Side-chain swaps in a minibinder against a GFA family protein

The target was a GFA family protein from Hyphomonas sp.: MLQGGCLCGAVRFAGRGKPTGVTVCHCSICARWSGSPAITVEFEQGITFEGDVTWFRSSEWGERGFCPACGSTLFFRLTEGDYINVGAGFCDKAPAVPIITLEIHVDAQPGYYAFAGGAPRLTGEEFLARLESGKA

The starting minibinder was: FRRLINAVGLMRQSDRKHAVRVFRLLHRMLRQSGGAPEEDRQEVVRMMRGVFRALNEEEREAVIAEMLAQ

All structures and binding outcomes here were predicted by computer, not measured.

1. The first trial paired L10A with M47R. Binder L10, in helix 1, lay against target T23, I104 and F127, while M47, in helix 3, touched target L78. Compared with the start, the computed outcome was negative for binding. No reliable pose emerged. Shrinking one hydrophobic side chain or putting a charge on the other could each have been responsible.

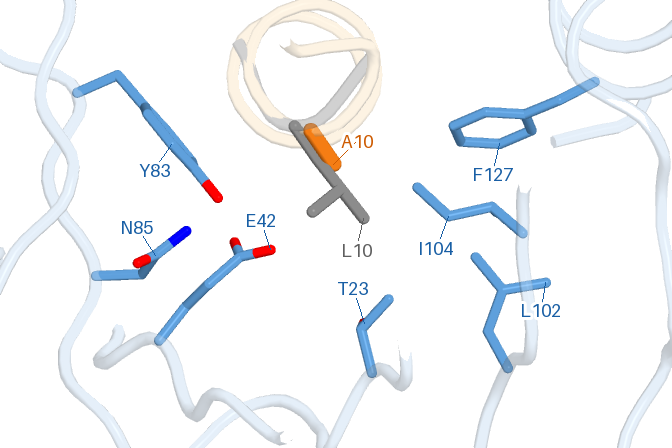
L10A near target T23, I104 and F127, with the old side chain gray, the new one orange and target residues blue. Each close-up shows one of several predicted models, with close polar atoms joined by dashes; only those that persist from model to model count as bonds in the text.

2. R53E reversed the charge of a helix 3 residue that formed a salt bridge with target E80. The swap didn't move predicted binding. The new glutamate sat near the like-charged E80, so the bridge was probably dispensable.

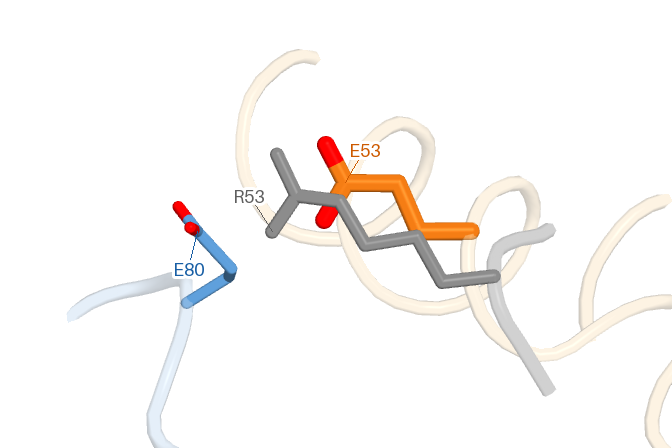
R53E beside target E80.

3. H27W in helix 2 and A36V in a loop changed binder residues with no lasting target contact. The variant's predicted affinity came out behind that of the starting design, still the current lead. It could not be placed reliably on the target, and the contacts don't explain the loss.

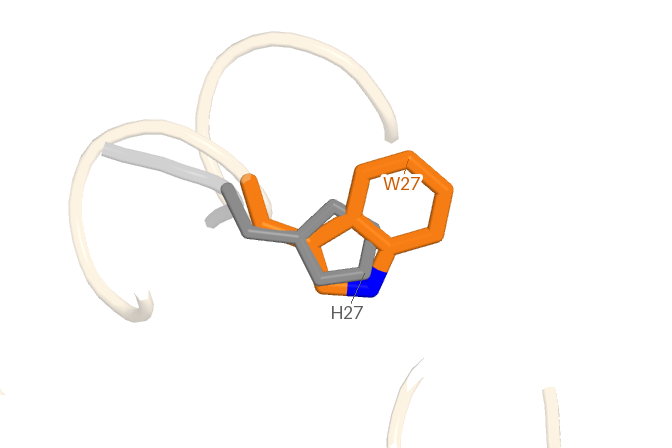
H27W laid onto the earlier pose, with no target residue close enough to draw.

4. M11W came with E43N. Binder M11, in helix 1, rested on target F127 and L128; E43, in helix 3, hydrogen-bonded to the backbone of target D82 and Y83, close to D82's negative charge. In the prediction, the target found this an essentially unchanged partner. Tryptophan kept methionine's neighbours, while asparagine removed the like-charge pairing but lost the Y83 bond. The effects may have been small or cancelled out.

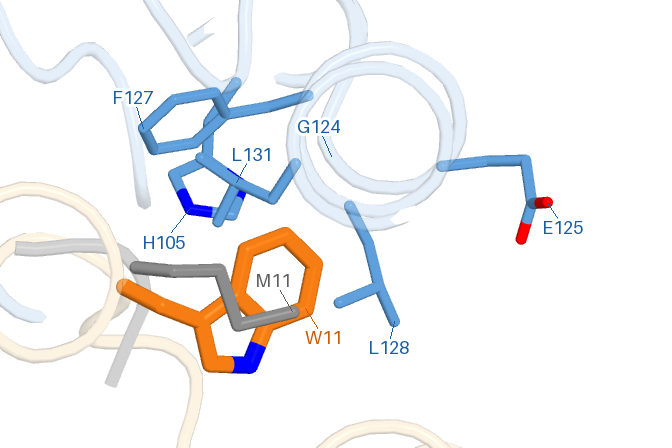
M11W among target F127, L128 and L131.

5. R12K altered a helix 1 residue that lay against target W61 and L78 and hydrogen-bonded to W61 through its own backbone. Modelled target engagement was comparable to the current lead's, and the swap was set aside. Lysine kept those contacts, probably because it offers a similar hydrocarbon stem and positive tip.

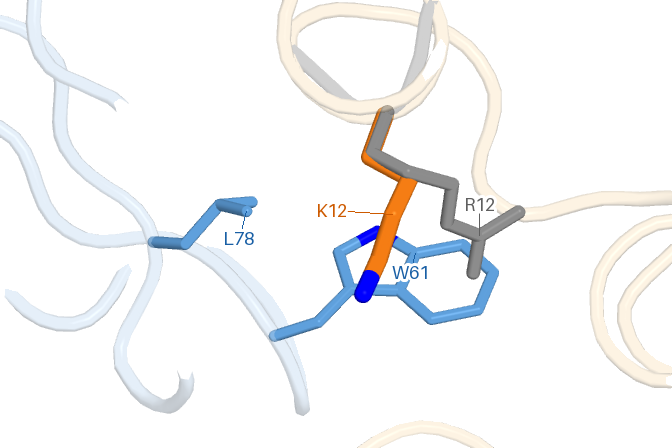
R12K next to target W61 and L78.

6. N6R was combined with R16Q. Binder N6, in helix 1, grazed target E42 and Y83, and R16, in the following loop, leaned on target I29 and W61. Here the swaps raised predicted binding, and both entered the current lead. R6 made only glancing contact, while Q16 stayed on W61 and gained a hydrogen bond to target S59. Binder A19 also reached W61. The new bond may have helped, though neither swap was tested alone.

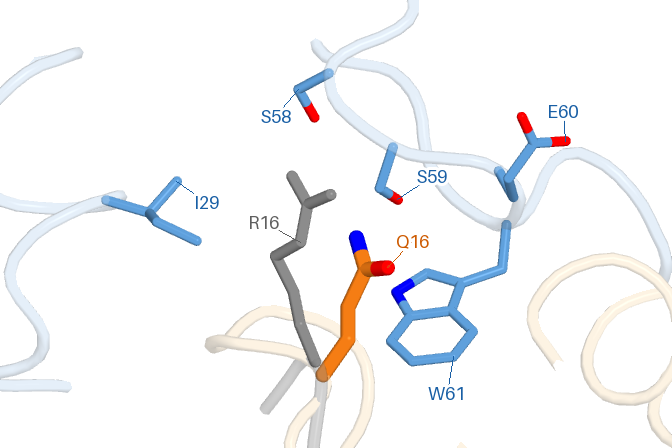
R16Q with target I29, S59 and W61.

7. L10H and Q13K both changed helix 1. L10 sat among target T23, Y83, I104 and F127; Q13 touched target C30 and F76 and hydrogen-bonded to N85 and, through its backbone, R64. Against the current lead, the computed result was strongly negative for binding, with no dependable pose. A polar ring in a largely hydrophobic patch and a charge replacing a neutral amide were both plausible causes.

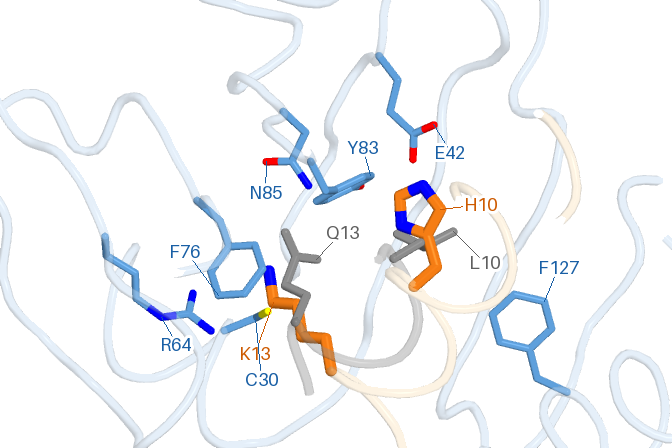
Q13K and L10H laid onto the earlier pose, near target F76, Y83, N85 and F127.

8. L10W enlarged the same leucine, while Q16L replaced the glutamine bonded to target S59. The pair impaired predicted binding. W10 kept leucine's neighbours, reached target L102 and hydrogen-bonded to target T23, but L16 lost the S59 bond and binder A19 left target W61. Either the ring's bulk or those losses may have outweighed the added contacts.

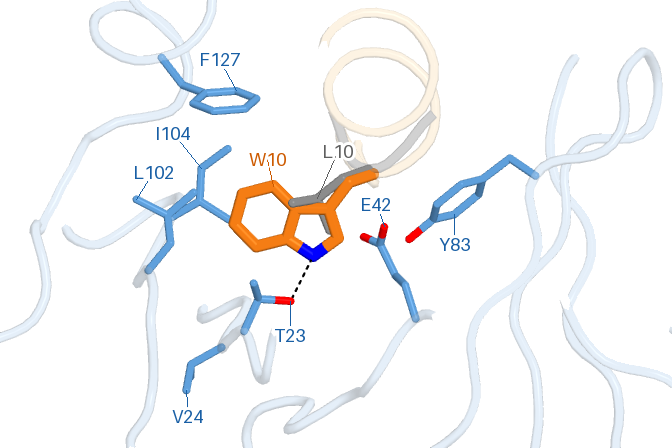
L10W among target T23, Y83, L102, I104 and F127.

9. A7Y and S14Y put rings at two small positions. Binder A7, in helix 1, touched target L131; loop residue S14 touched target C27 and hydrogen-bonded to H105. Predicted affinity fell behind the current lead's. Y7 added target F127 and A136, and Y14 spread to target C25, C30, A38 and I104, now bonding to H105 through its backbone. Touching more residues apparently did not mean fitting better.

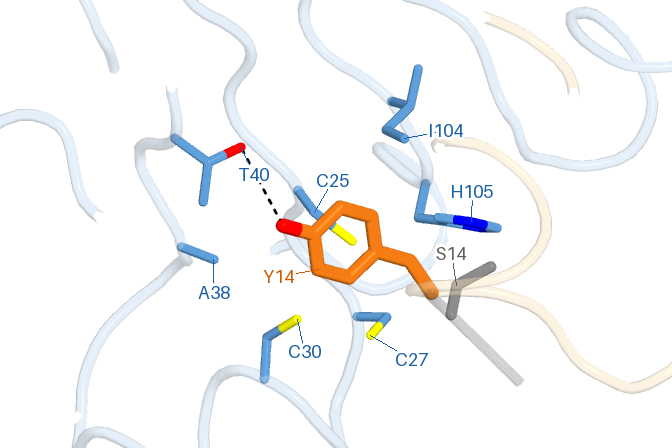
S14Y near target C25, C27, C30 and H105.

10. R28H shortened a helix 2 residue that lay on target E132 and hydrogen-bonded to its backbone. As modelled, the binder remained about as tight a partner. Histidine made no persistent target contact, suggesting that the arginine's bond contributed little.

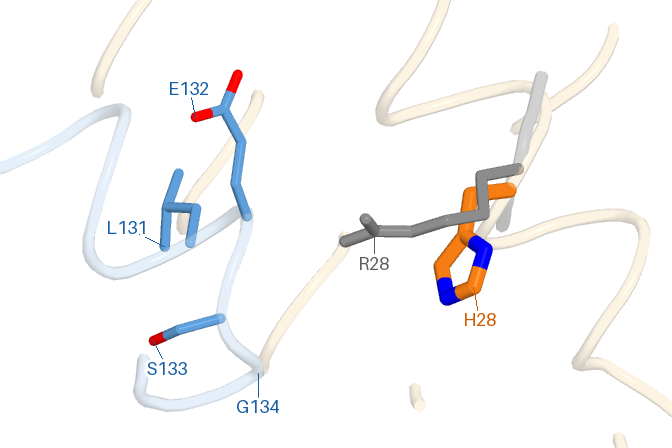
R28H near target L131, E132 and S133.

11. D15L replaced a loop aspartate that only brushed target W61 and H105. Predicted engagement was reduced relative to the current lead. Leucine settled on W61, but binder R12 lost its packing against target W61 and L78, and binder L10 lost target I104. The new side chain seems to have displaced more useful contacts.

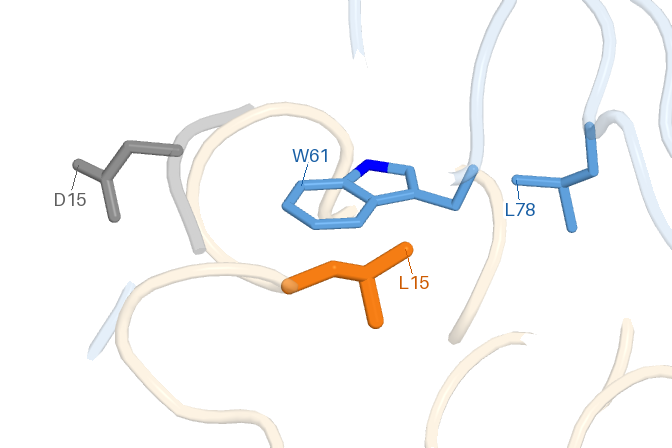
D15L with target W61 and L78, the old binder laid onto the new pose.

12. V22I added a carbon to a helix 2 residue that just reached target L128. It kept computed binding steady. Isoleucine also only skimmed L128, so the extra bulk probably buried little surface.

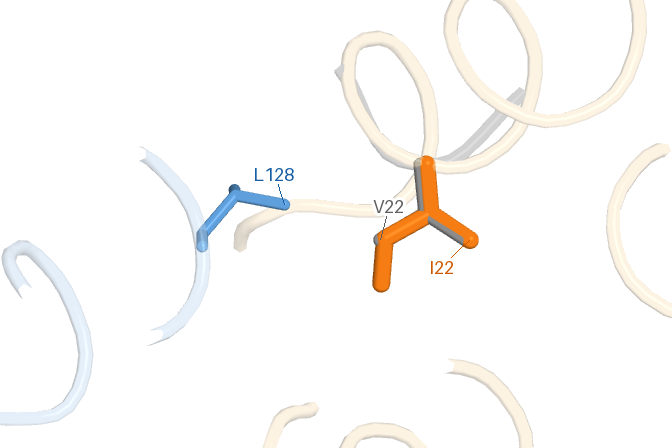
V22I near target L128.

13. G9A came with S14K. Binder G9, in helix 1, was in faint contact with target F76, L78 and Y83, and S14 held its bond to target H105. The computed effect on binding was negative. A9 pressed against L78 and Y83, K14 traded H105 for target I29, and binder Q13 lost its bond to target N85. This stretch may have had little room for larger side chains.

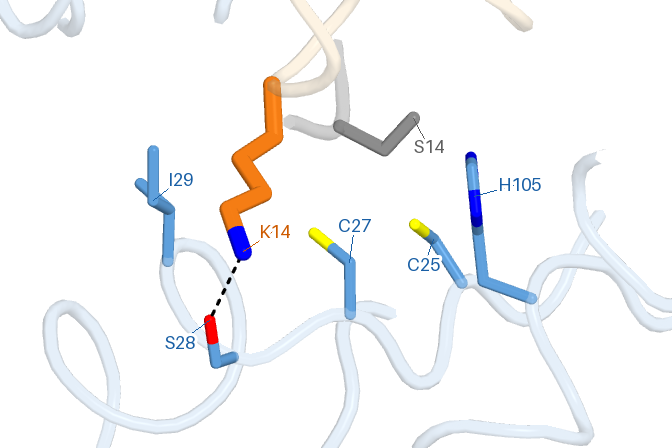
S14K with target C27, I29 and H105.

14. R46V removed a helix 3 salt bridge to target D82. The swap left predicted binding about where it was. Valine rested on target E80 and G81 instead, so the bridge was probably either minor or offset by new packing.

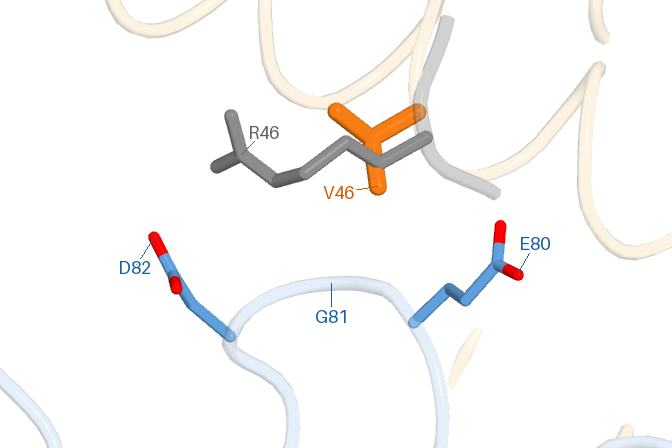
R46V beside target E80, G81 and D82.

15. M11F was paired with R12K. Binder M11 lay on target F127 and L128, and R12 on target W61 and L78. Predicted affinity came out far ahead, and both swaps joined the current lead. F11 kept its neighbours and added target L131, while K12 matched arginine's contacts. Binder L4 gained target G134, and binder A7 moved from target L131 to A136. Since R12K had been neutral on the starting design, phenylalanine was the likelier contributor, though it was never tested alone. Its ring may have fitted this hydrophobic helix face better than the bulkier tryptophan of trial 4.

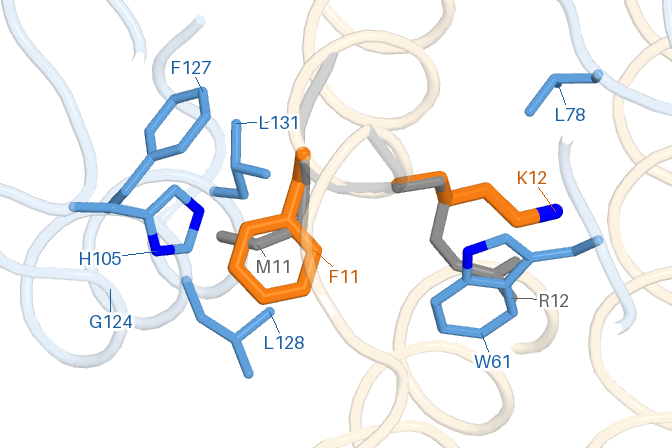
M11F and R12K with target W61, L78, F127, L128 and L131.

16. V51L lengthened a helix 3 residue that touched target W61. The binder was predicted to become a much looser partner. Leucine still met W61, but binder A19 no longer did, and binder L4 and A7 lost target G134 and A136. The larger side chain may have shifted how the whole binder sat.

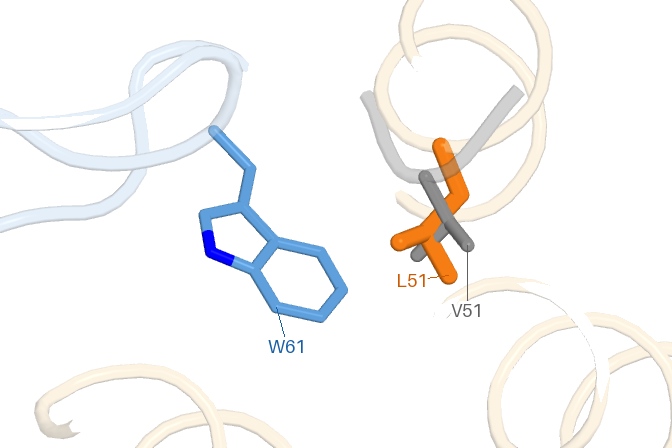
V51L against target W61.

17. K12M removed the charge from the helix 1 residue lying on target W61 and L78. Predicted engagement improved over the current lead, and the swap was kept. Methionine preserved both contacts and the backbone hydrogen bond. A neutral, flexible chain probably suited these hydrophobic neighbours better than lysine or arginine did.

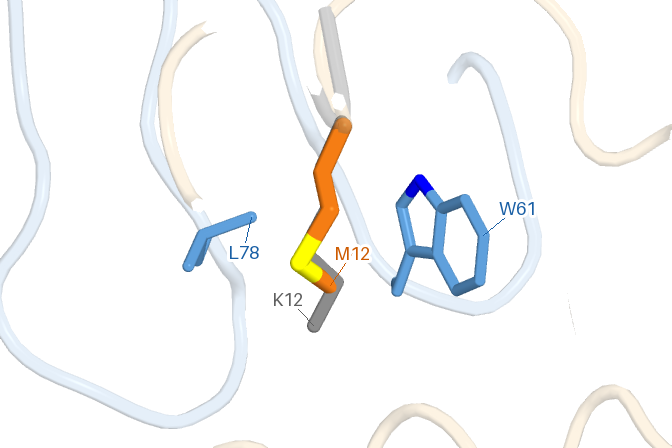
K12M next to target W61 and L78.

The best design carried N6R, M11F, R12M and R16Q. It had a confidently modelled interface and was predicted to bind far better than the start. Its sequence was: FRRLIRAVGLFMQSDQKHAVRVFRLLHRMLRQSGGAPEEDRQEVVRMMRGVFRALNEEEREAVIAEMLAQ

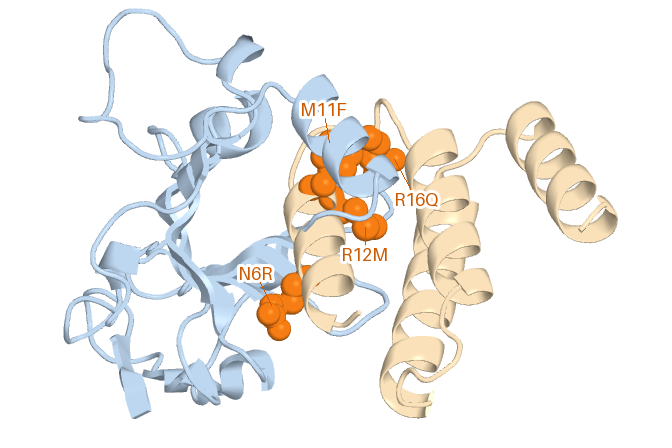
The final complex, with the target pale blue, the binder pale orange and side chains that differ from the start as orange spheres.

The predictions favored an interface built on the binder's first helix and the loop after it. On the hydrophobic side, that meant leucine at 10 against target I104 and F127, phenylalanine at 11 on target F127, L128 and L131, and uncharged methionine at 12 on target W61 and L78. On the polar side, it meant neutral hydrogen-bonding residues, with binder Q13, S14 and Q16 meeting target N85, H105 and S59, respectively. Apart from position 12, these preferences rested on paired swaps.

The predictions also favored leaving room around target W61, where leucine at binder position 15 or 51 was costly. Variants that replaced binder L10 or enlarged S14 fared worse, as did the pair of swaps away from the interface at binder positions 27 and 36. The binder's arginines at 28, 46 and 53, despite their hydrogen bond and salt bridges, could each be replaced with little change in predicted binding.